The target was a stress responsive alpha/beta barrel protein from Cytophagales, possibly a single domain of it. Its site comprised a helix end, the following strand and nearby loops.

Target sequence: MVEVFLEYFKEKIMNPKLPLLRHVVLFKFRDSSTEDEVEHVVSSFMSLKNQVPQIVAMEWGRNISEENHHQGFTHCFIISYESIQDLTNYQKHPAHLDFQQILGPHMEKVFVVDYYSND

Starting nanobody: EVQLQASGGGLVQAGGSLRLSCAASGSSISDYEMAWYRQSPGKERELVAKSWFAYTEYADSVKGRFTISNDAAKNTVDLQMNSLKPEDTAVYYCNAERKIVYAGDDGDENVWGQGTQVTVSS

Predicted structure:
Amino acid sequence: MVEVFLEYFKEKIMNPKLPLLRHVVLFKFRDSSTEDEVEHVVSSFMSLKNQVPQIVAMEWGRNISEENHHQGFTHCFIISYESIQDLTNYQKHPAHLDFQQILGPHMEKVFVVDYYSND
Amino acid sequence: EVQLQASGGGLVQAGGSLRLSCAASGSSISDYEMAWYRQSPGKERELVAKSWFAYTEYADSVKGRFTISNDAAKNTVDLQMNSLKPEDTAVYYCNAERKIVYAGDDGDENVWGQGTQVTVSS
Repeated sequence: MVEVFLEYFKEKIMNPKLPLLRHVVLFKFRDSSTEDEVEHVVSSFMSLKNQVPQIVAMEWGRNISEENHHQGFTHCFIISYESIQDLTNYQKHPAHLDFQQILGPHMEKVFVVDYYSND
Repeated sequence: EVQLQASGGGLVQAGGSLRLSCAASGSSISDYEMAWYRQSPGKERELVAKSWFAYTEYADSVKGRFTISNDAAKNTVDLQMNSLKPEDTAVYYCNAERKIVYAGDDGDENVWGQGTQVTVSS
């Protein structure tokens, strides 16, 4: 009886559906950057998923909206973490620092939105 | 908004060295492309060097002689100037142009520090 009750509580406590932290990053590339250089930035950024254990999920895409509201941002990345601490650890990770060196020559602007999922 | 304070200017003989320092406050320099510009009398400001993280770029006239460096812990950007020439005489300005924009913030921040005079004598 007590053991069954404790297992019930352990399951409820150990497996809550916690909201994920979404780190949304929009890139605006310099006009001087070539498609090959942009593709290299994209592949280098996506490789971080395999190097940084705190990254739960990572996806990206190009803007396909026909509305002229993009302000020159063409690429969107959504990176998910379990916590703000994990985002902080990612930002300090050597692989992230190396990526910033690859990004630097081609980046005109980066737009960032951080939020916890609600739905 | 970031605030910039430049220092380290002075009088030096040709062939000498100076180190300029730009101290930033109010925001982390990692959000900005940091730059040094210079202006001689009667001329427009010209780029000397710029930096964002490990990325750097130099004017041709200073390559191999000047080095820009960031220190995120001190929130400073320095310009090491070696093998100085009389034509390097100018007022030097630190500049910060915002590159990382967070939702709700102004994305067009471009800030200038006060100039610091560098004079290179023959």

Numbering runs sequentially along each chain, not by an antibody scheme. All structures and effects on binding were computed, and none was tested experimentally.

Initially, the binder's CDR2 lay against target residues Gln100 to Met107, while CDR3 paired backbone to backbone with the strand at Val110 and Val112. Each mutant was built on, and compared with, the incumbent, the best design so far.

## Mutant 1: Y55L and R98H

By the model's reckoning, Y55L with R98H bound about as well as the incumbent. The binder's Tyr55 had rested on target Gly104 and Pro105, whereas leucine only grazed Arg30 and Pro105. Position 98 stayed peripheral. A new salt bridge from binder Glu109 to target Lys109 may have compensated. Neither change was kept.

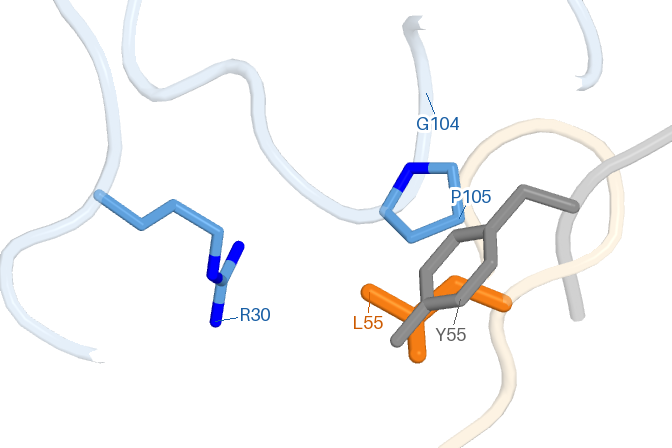
Y55L near target Arg30, Gly104 and Pro105, with the old side chain gray, the new one orange and target residues blue. Only one of the repeated predictions is pictured each time, with dashes for its possible hydrogen bonds; only those that persist from model to model count as bonds in the text.

## Mutant 2: Y55R and R98P

The affinity of Y55R with R98P was estimated to be lower. Arginine gave up the tyrosine's packing and brought positive charge near target Arg30, which lost its salt bridge with binder Glu33. Repulsion was plausible, though proline could also have strained CDR3.

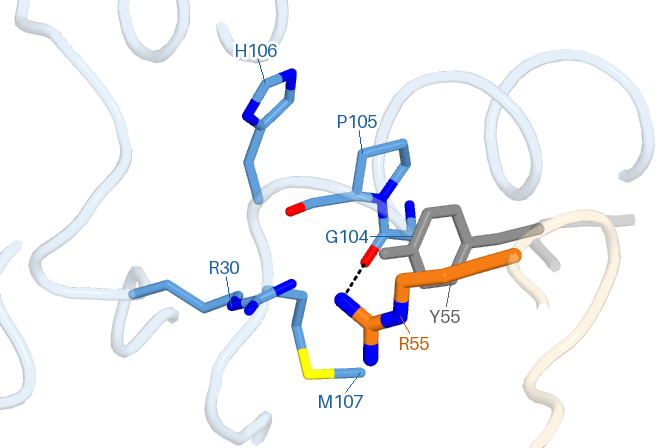
Y55R near target Arg30, Gly104 and Pro105.

## Mutant 3: Y55W and V101Y

In a word, the prediction for Y55W with V101Y was "better". Trp55 still covered target Gly104 and Pro105. The binder's Tyr101, like valine, lay against target Lys109 and Phe111 and kept the strand pairing. Larger rings probably buried more surface, though neither could be credited alone. This became the incumbent.

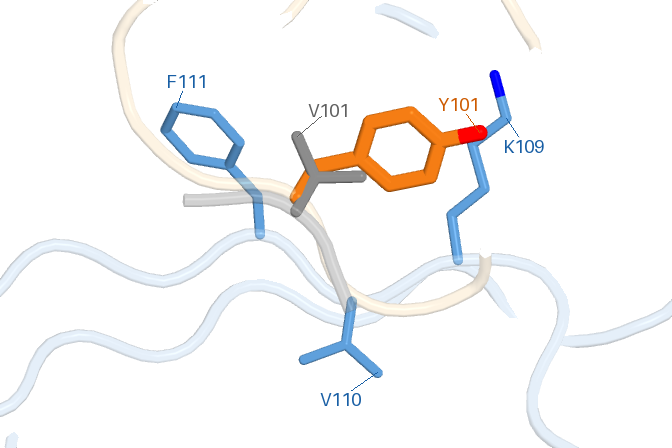
V101Y beside target Lys109, Val110 and Phe111.

## Mutant 4: W55H and I100L

For W55H with I100L, the computed verdict was a greatly impaired binder. Both residues kept their target partners, Gly104 and Pro105 for position 55 and Val110 for position 100. Binder Trp52, however, slipped off target Gln100 and Leu103, and binder Lys99 off Met107, suggesting a looser fit.

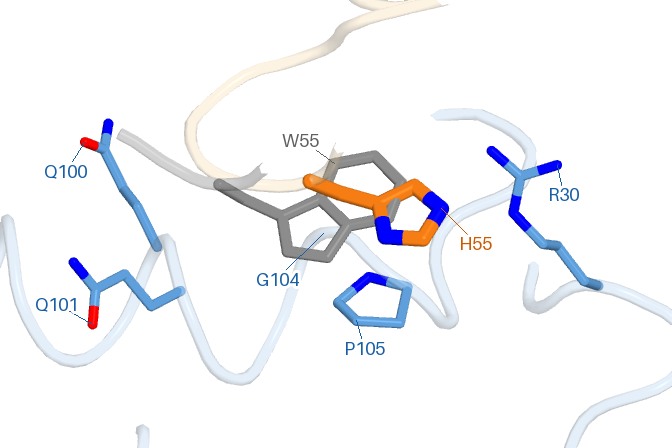
W55H near target Gly104 and Pro105.

## Mutant 5: E33Q and K99Y

Put simply, E33Q with K99Y was predicted to stick far less tightly. Glutamine lost the salt bridge to target Arg30. Binder Lys99 had held target Glu108 through both a salt bridge and a hydrogen bond to its backbone. Tyrosine made neither, although it still touched Met107.

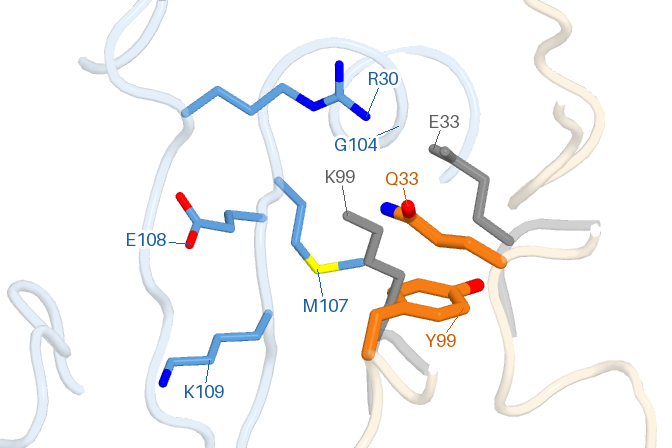
K99Y and E33Q near target Arg30, Met107 and Glu108.

## Mutant 6: K99R and A103V

K99R with A103V gave a better binder in the model. Arginine preserved all the lysine's interactions, including those with target Glu108. In CDR3, Ala103 had only brushed target Phe111, whereas valine packed against it. That added hydrophobic contact might explain the gain, as might arginine's broader charged tip. Both changes entered the incumbent.

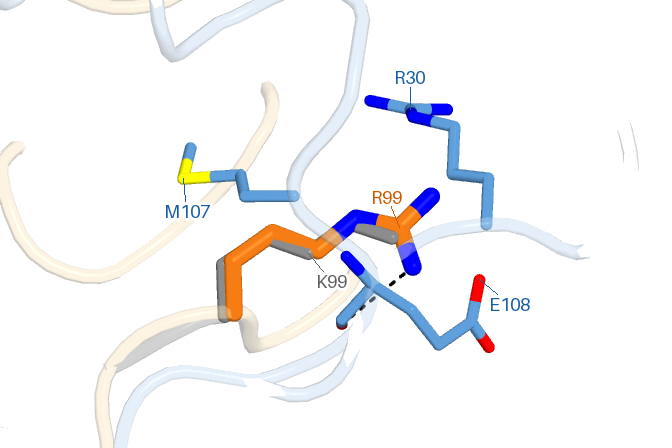
K99R near target Arg30, Met107 and Glu108.

## Mutant 7: R99Y and Y102D

The model judged R99Y with Y102D a much weaker binder. No reliable pose emerged, so new contacts could not be assessed. The changes removed the binder's charged partner for target Glu108 and the ring that had covered target Val112.

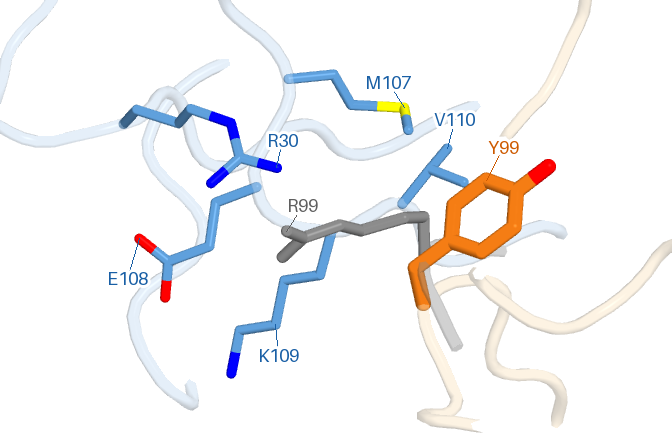
R99Y with target Arg30, Met107 and Glu108.

## Mutant 8: W52L and F53L

Estimated affinity for W52L with F53L was close to the incumbent's. In CDR2, Leu52 retained target Gly104 and Met107 but lost Gln100 and Leu103, while Leu53 kept Gln100 and gained Met107. Hydrophobic repacking apparently sufficed, even though binder Arg99 lost its salt bridge and kept its hydrogen bond to target Glu108. The incumbent stayed.

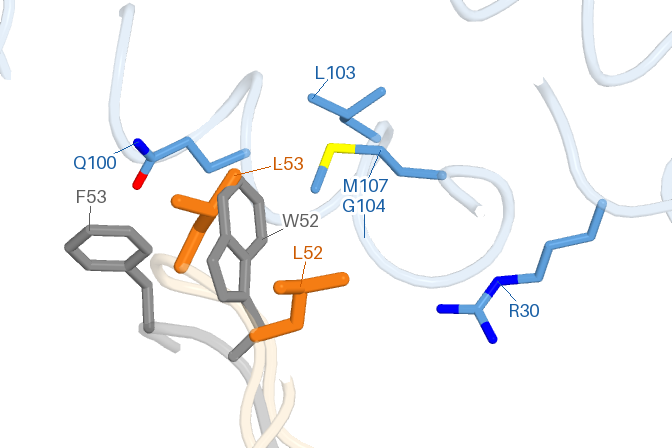
W52L and F53L near target Gln100, Leu103, Gly104 and Met107.

## Mutant 9: W52L and R99Y

The one-word forecast for W52L with R99Y was "worse". Leu52 now reached only target Gly104, with binder Phe53 taking up Leu103 and Met107. Tyr99 packed on target Met107 and Val110 but made neither bond to Glu108. Since W52L had been tolerated in another pairing, R99Y was the likelier cause.

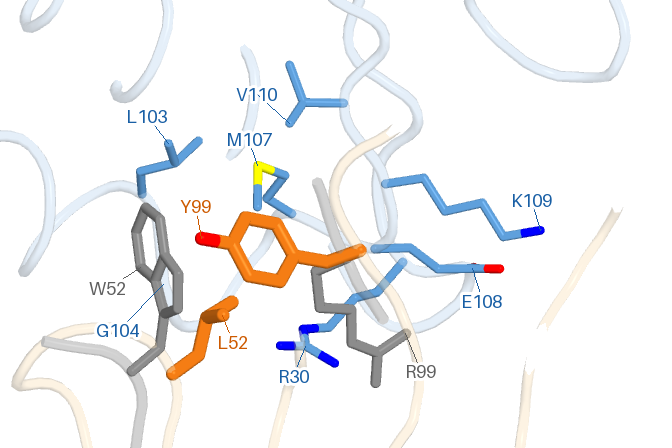
R99Y and W52L near target Gly104, Met107, Glu108 and Val110.

## Mutant 10: W55F and R99E

W55F with R99E drew the predicted verdict of a severely impaired binder. The model could not place it with confidence. Reversing the charge that had faced target Glu108 might have caused repulsion, but the smaller ring at binder position 55 could also have mattered.

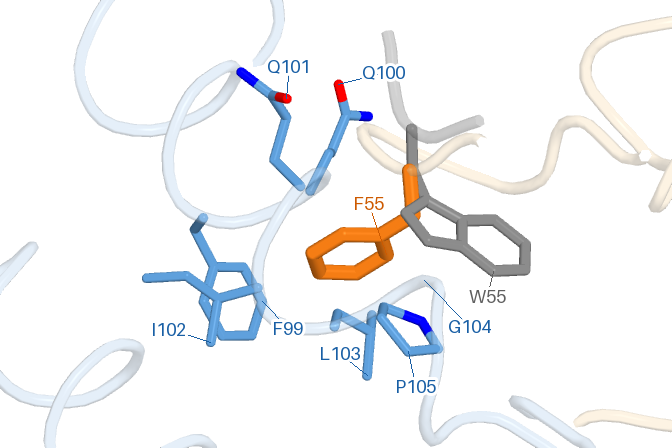
W55F, laid onto the earlier design's pose, near target Gly104 and Pro105.

## Mutant 11: R99L and V103A

R99L with V103A was expected to hold the target much less tightly. Leucine kept the packing on target Met107 but could not bond to Glu108. Binder Ala103 still touched target Phe111 and gained a backbone hydrogen bond to Val112, so suspicion fell mainly on position 99.

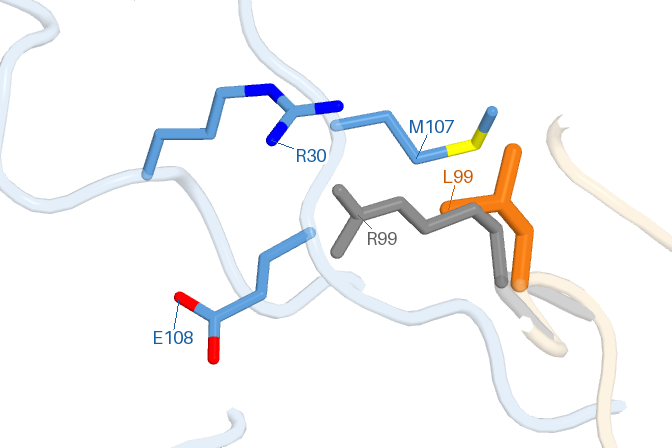
R99L near target Arg30, Met107 and Glu108.

## Mutant 12: Y101D and V103G

Y101D with V103G made a worse binder, as modeled. Aspartate retained the strand pairing and the contacts with target Lys109 and Phe111, but offered less surface than tyrosine. Glycine, lacking a side chain, scarcely reached Phe111. Both changes probably left that hydrophobic ring less covered.

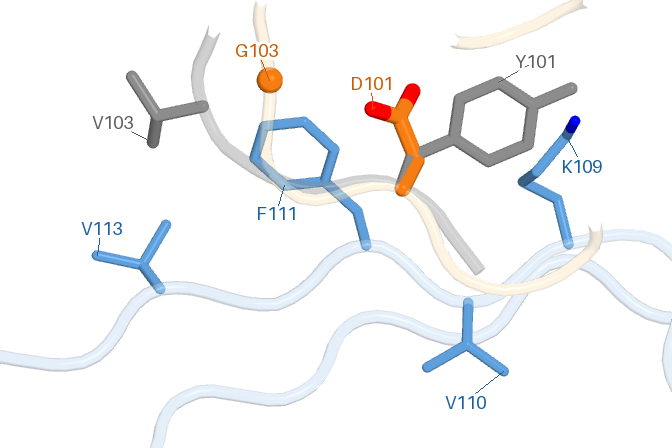
Y101D and V103G near target Lys109, Phe111 and Val113.

## Mutant 13: A54Q and Y101R

By the model's account, A54Q with Y101R was a weaker binder. Gln54 touched target Gln101, as alanine had. Binder Arg101 kept the tyrosine's contacts but placed positive charge beside target Lys109, which lost its salt bridge with binder Asp108. Repulsion was a reasonable explanation.

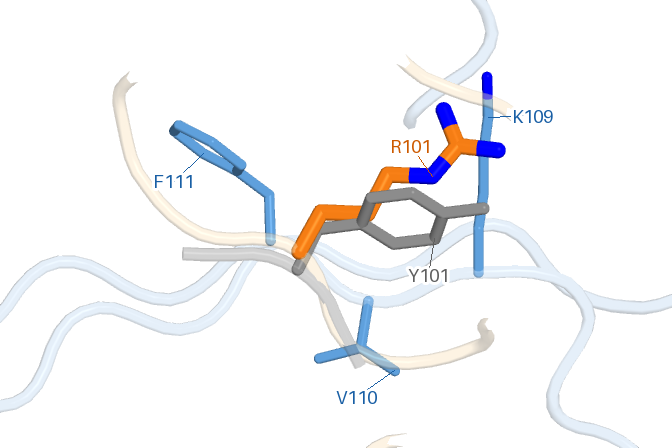
Y101R beside target Lys109, Val110 and Phe111.

## Mutant 14: E33F and R99K

The affinity of E33F with R99K was estimated to be about unchanged. Binder Phe33 traded the salt bridge with target Arg30 for packing on Gly104 and Met107, while Lys99 kept both bonds to target Glu108. The Arg30 bridge thus seemed replaceable, but the incumbent remained.

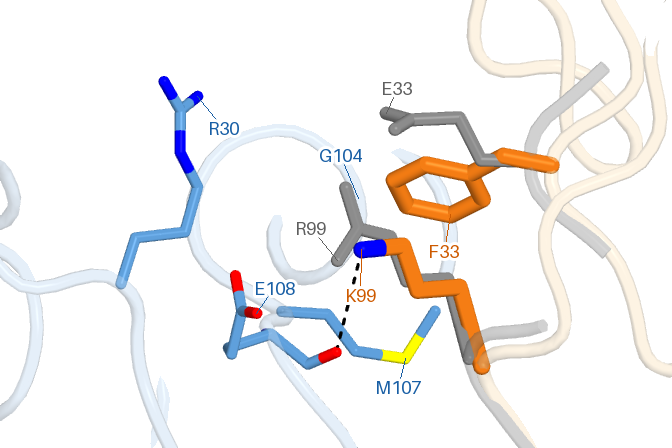
R99K and E33F near target Arg30, Gly104, Met107 and Glu108.

## Mutant 15: R99L and Y101F

Summed up briefly, R99L with Y101F was predicted to be much worse. Phenylalanine reproduced the tyrosine's contacts, but leucine again abandoned target Glu108, and binder Asp108 parted from target Lys109. Losing these polar links probably mattered more than losing the tyrosine's hydroxyl.

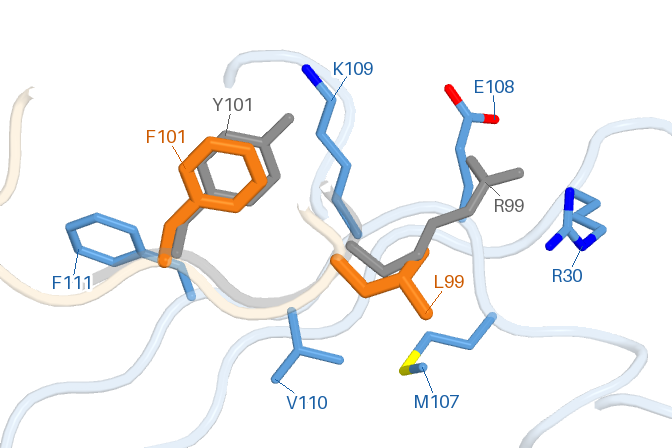
Y101F and R99L near target Glu108, Lys109 and Phe111.

## Mutant 16: W55F and Y101E

The modeled verdict on W55F with Y101E was a greatly impaired binder. Phe55 kept target Gly104 and Pro105 and added Gln101, and binder Glu101 gained a salt bridge with target Lys109. Binder Trp52 left target Gly104 and binder Ile100 left Val110, but the contacts did not clearly explain so large a drop.

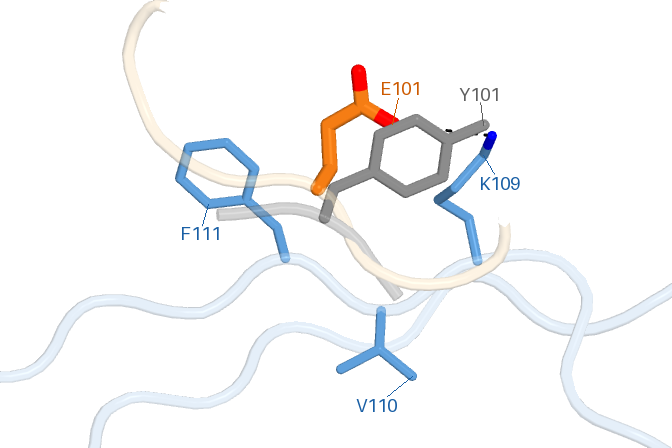
Y101E beside target Lys109, Val110 and Phe111.

## Mutant 17: R98K and Y101K

Simply put, R98K with Y101K was predicted to grip far less tightly. Binder position 98 had no stable target contact before or after. Lys101 stayed on target Phe111 but replaced packing on Lys109 with a probable charge repulsion, and binder Asp108 again lost its salt bridge.

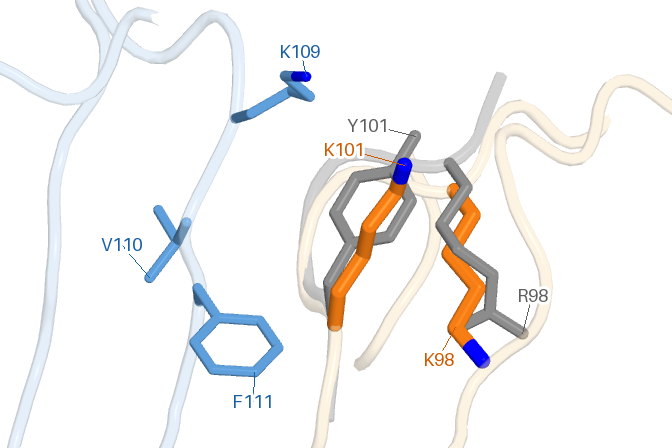
Y101K and R98K with target Lys109, Val110 and Phe111.

## Mutant 18: W52N and D108Q

W52N with D108Q yielded a far worse binder in the prediction. Asparagine exchanged the tryptophan's broad packing for hydrogen bonds to the backbone of target Gly104 and Met107. Binder Gln108 let go of target Lys109, and binder Arg99 lost its salt bridge too. Either change could have been responsible.

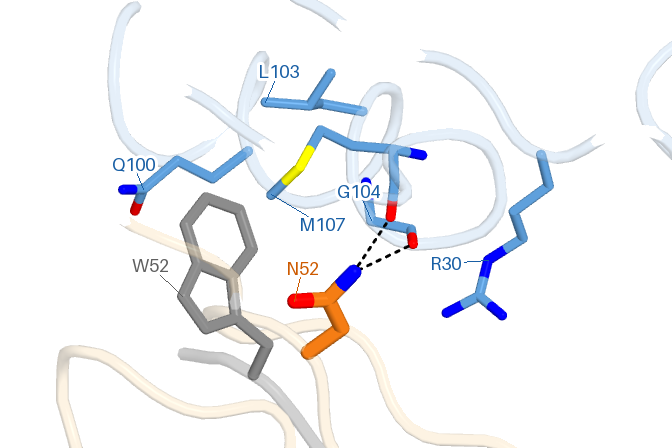
W52N near target Gln100, Leu103, Gly104 and Met107.

## What the target favored

The best design was mutant 6, carrying Y55W, K99R, V101Y and A103V. It had a confidently modeled interface and was predicted to bind far better than the starting nanobody.

Final sequence: EVQLQASGGGLVQAGGSLRLSCAASGSSISDYEMAWYRQSPGKERELVAKSWFAWTEYADSVKGRFTISNDAAKNTVDLQMNSLKPEDTAVYYCNAERRIYYVGDDGDENVWGQGTQVTVSS

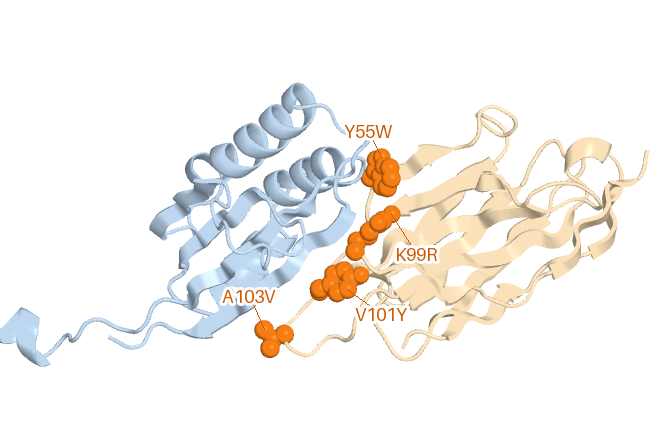
The final complex, with the target pale blue, the binder pale orange and side chains that differ from the start as orange spheres.

Because changes came in pairs, individual preferences were inferences. The predictions most consistently favored arginine or lysine at binder position 99, reaching target Glu108. Along the paired strand, they favored tyrosine at binder position 101 and valine at 103 over target Phe111, with Ile100 and Tyr102 covering target Val110 and Val112, and binder Asp108 meeting target Lys109.

In CDR2, they favored tryptophan at 55 over target Gly104 and Pro105, and hydrophobic side chains at 52 and 53, where paired leucines also served. Binder position 33 accepted glutamate or, alongside Lys99, phenylalanine. The predictions argued against losing the positive charge at 99, putting either charge at 101, or using arginine or histidine at 55 or asparagine at 52.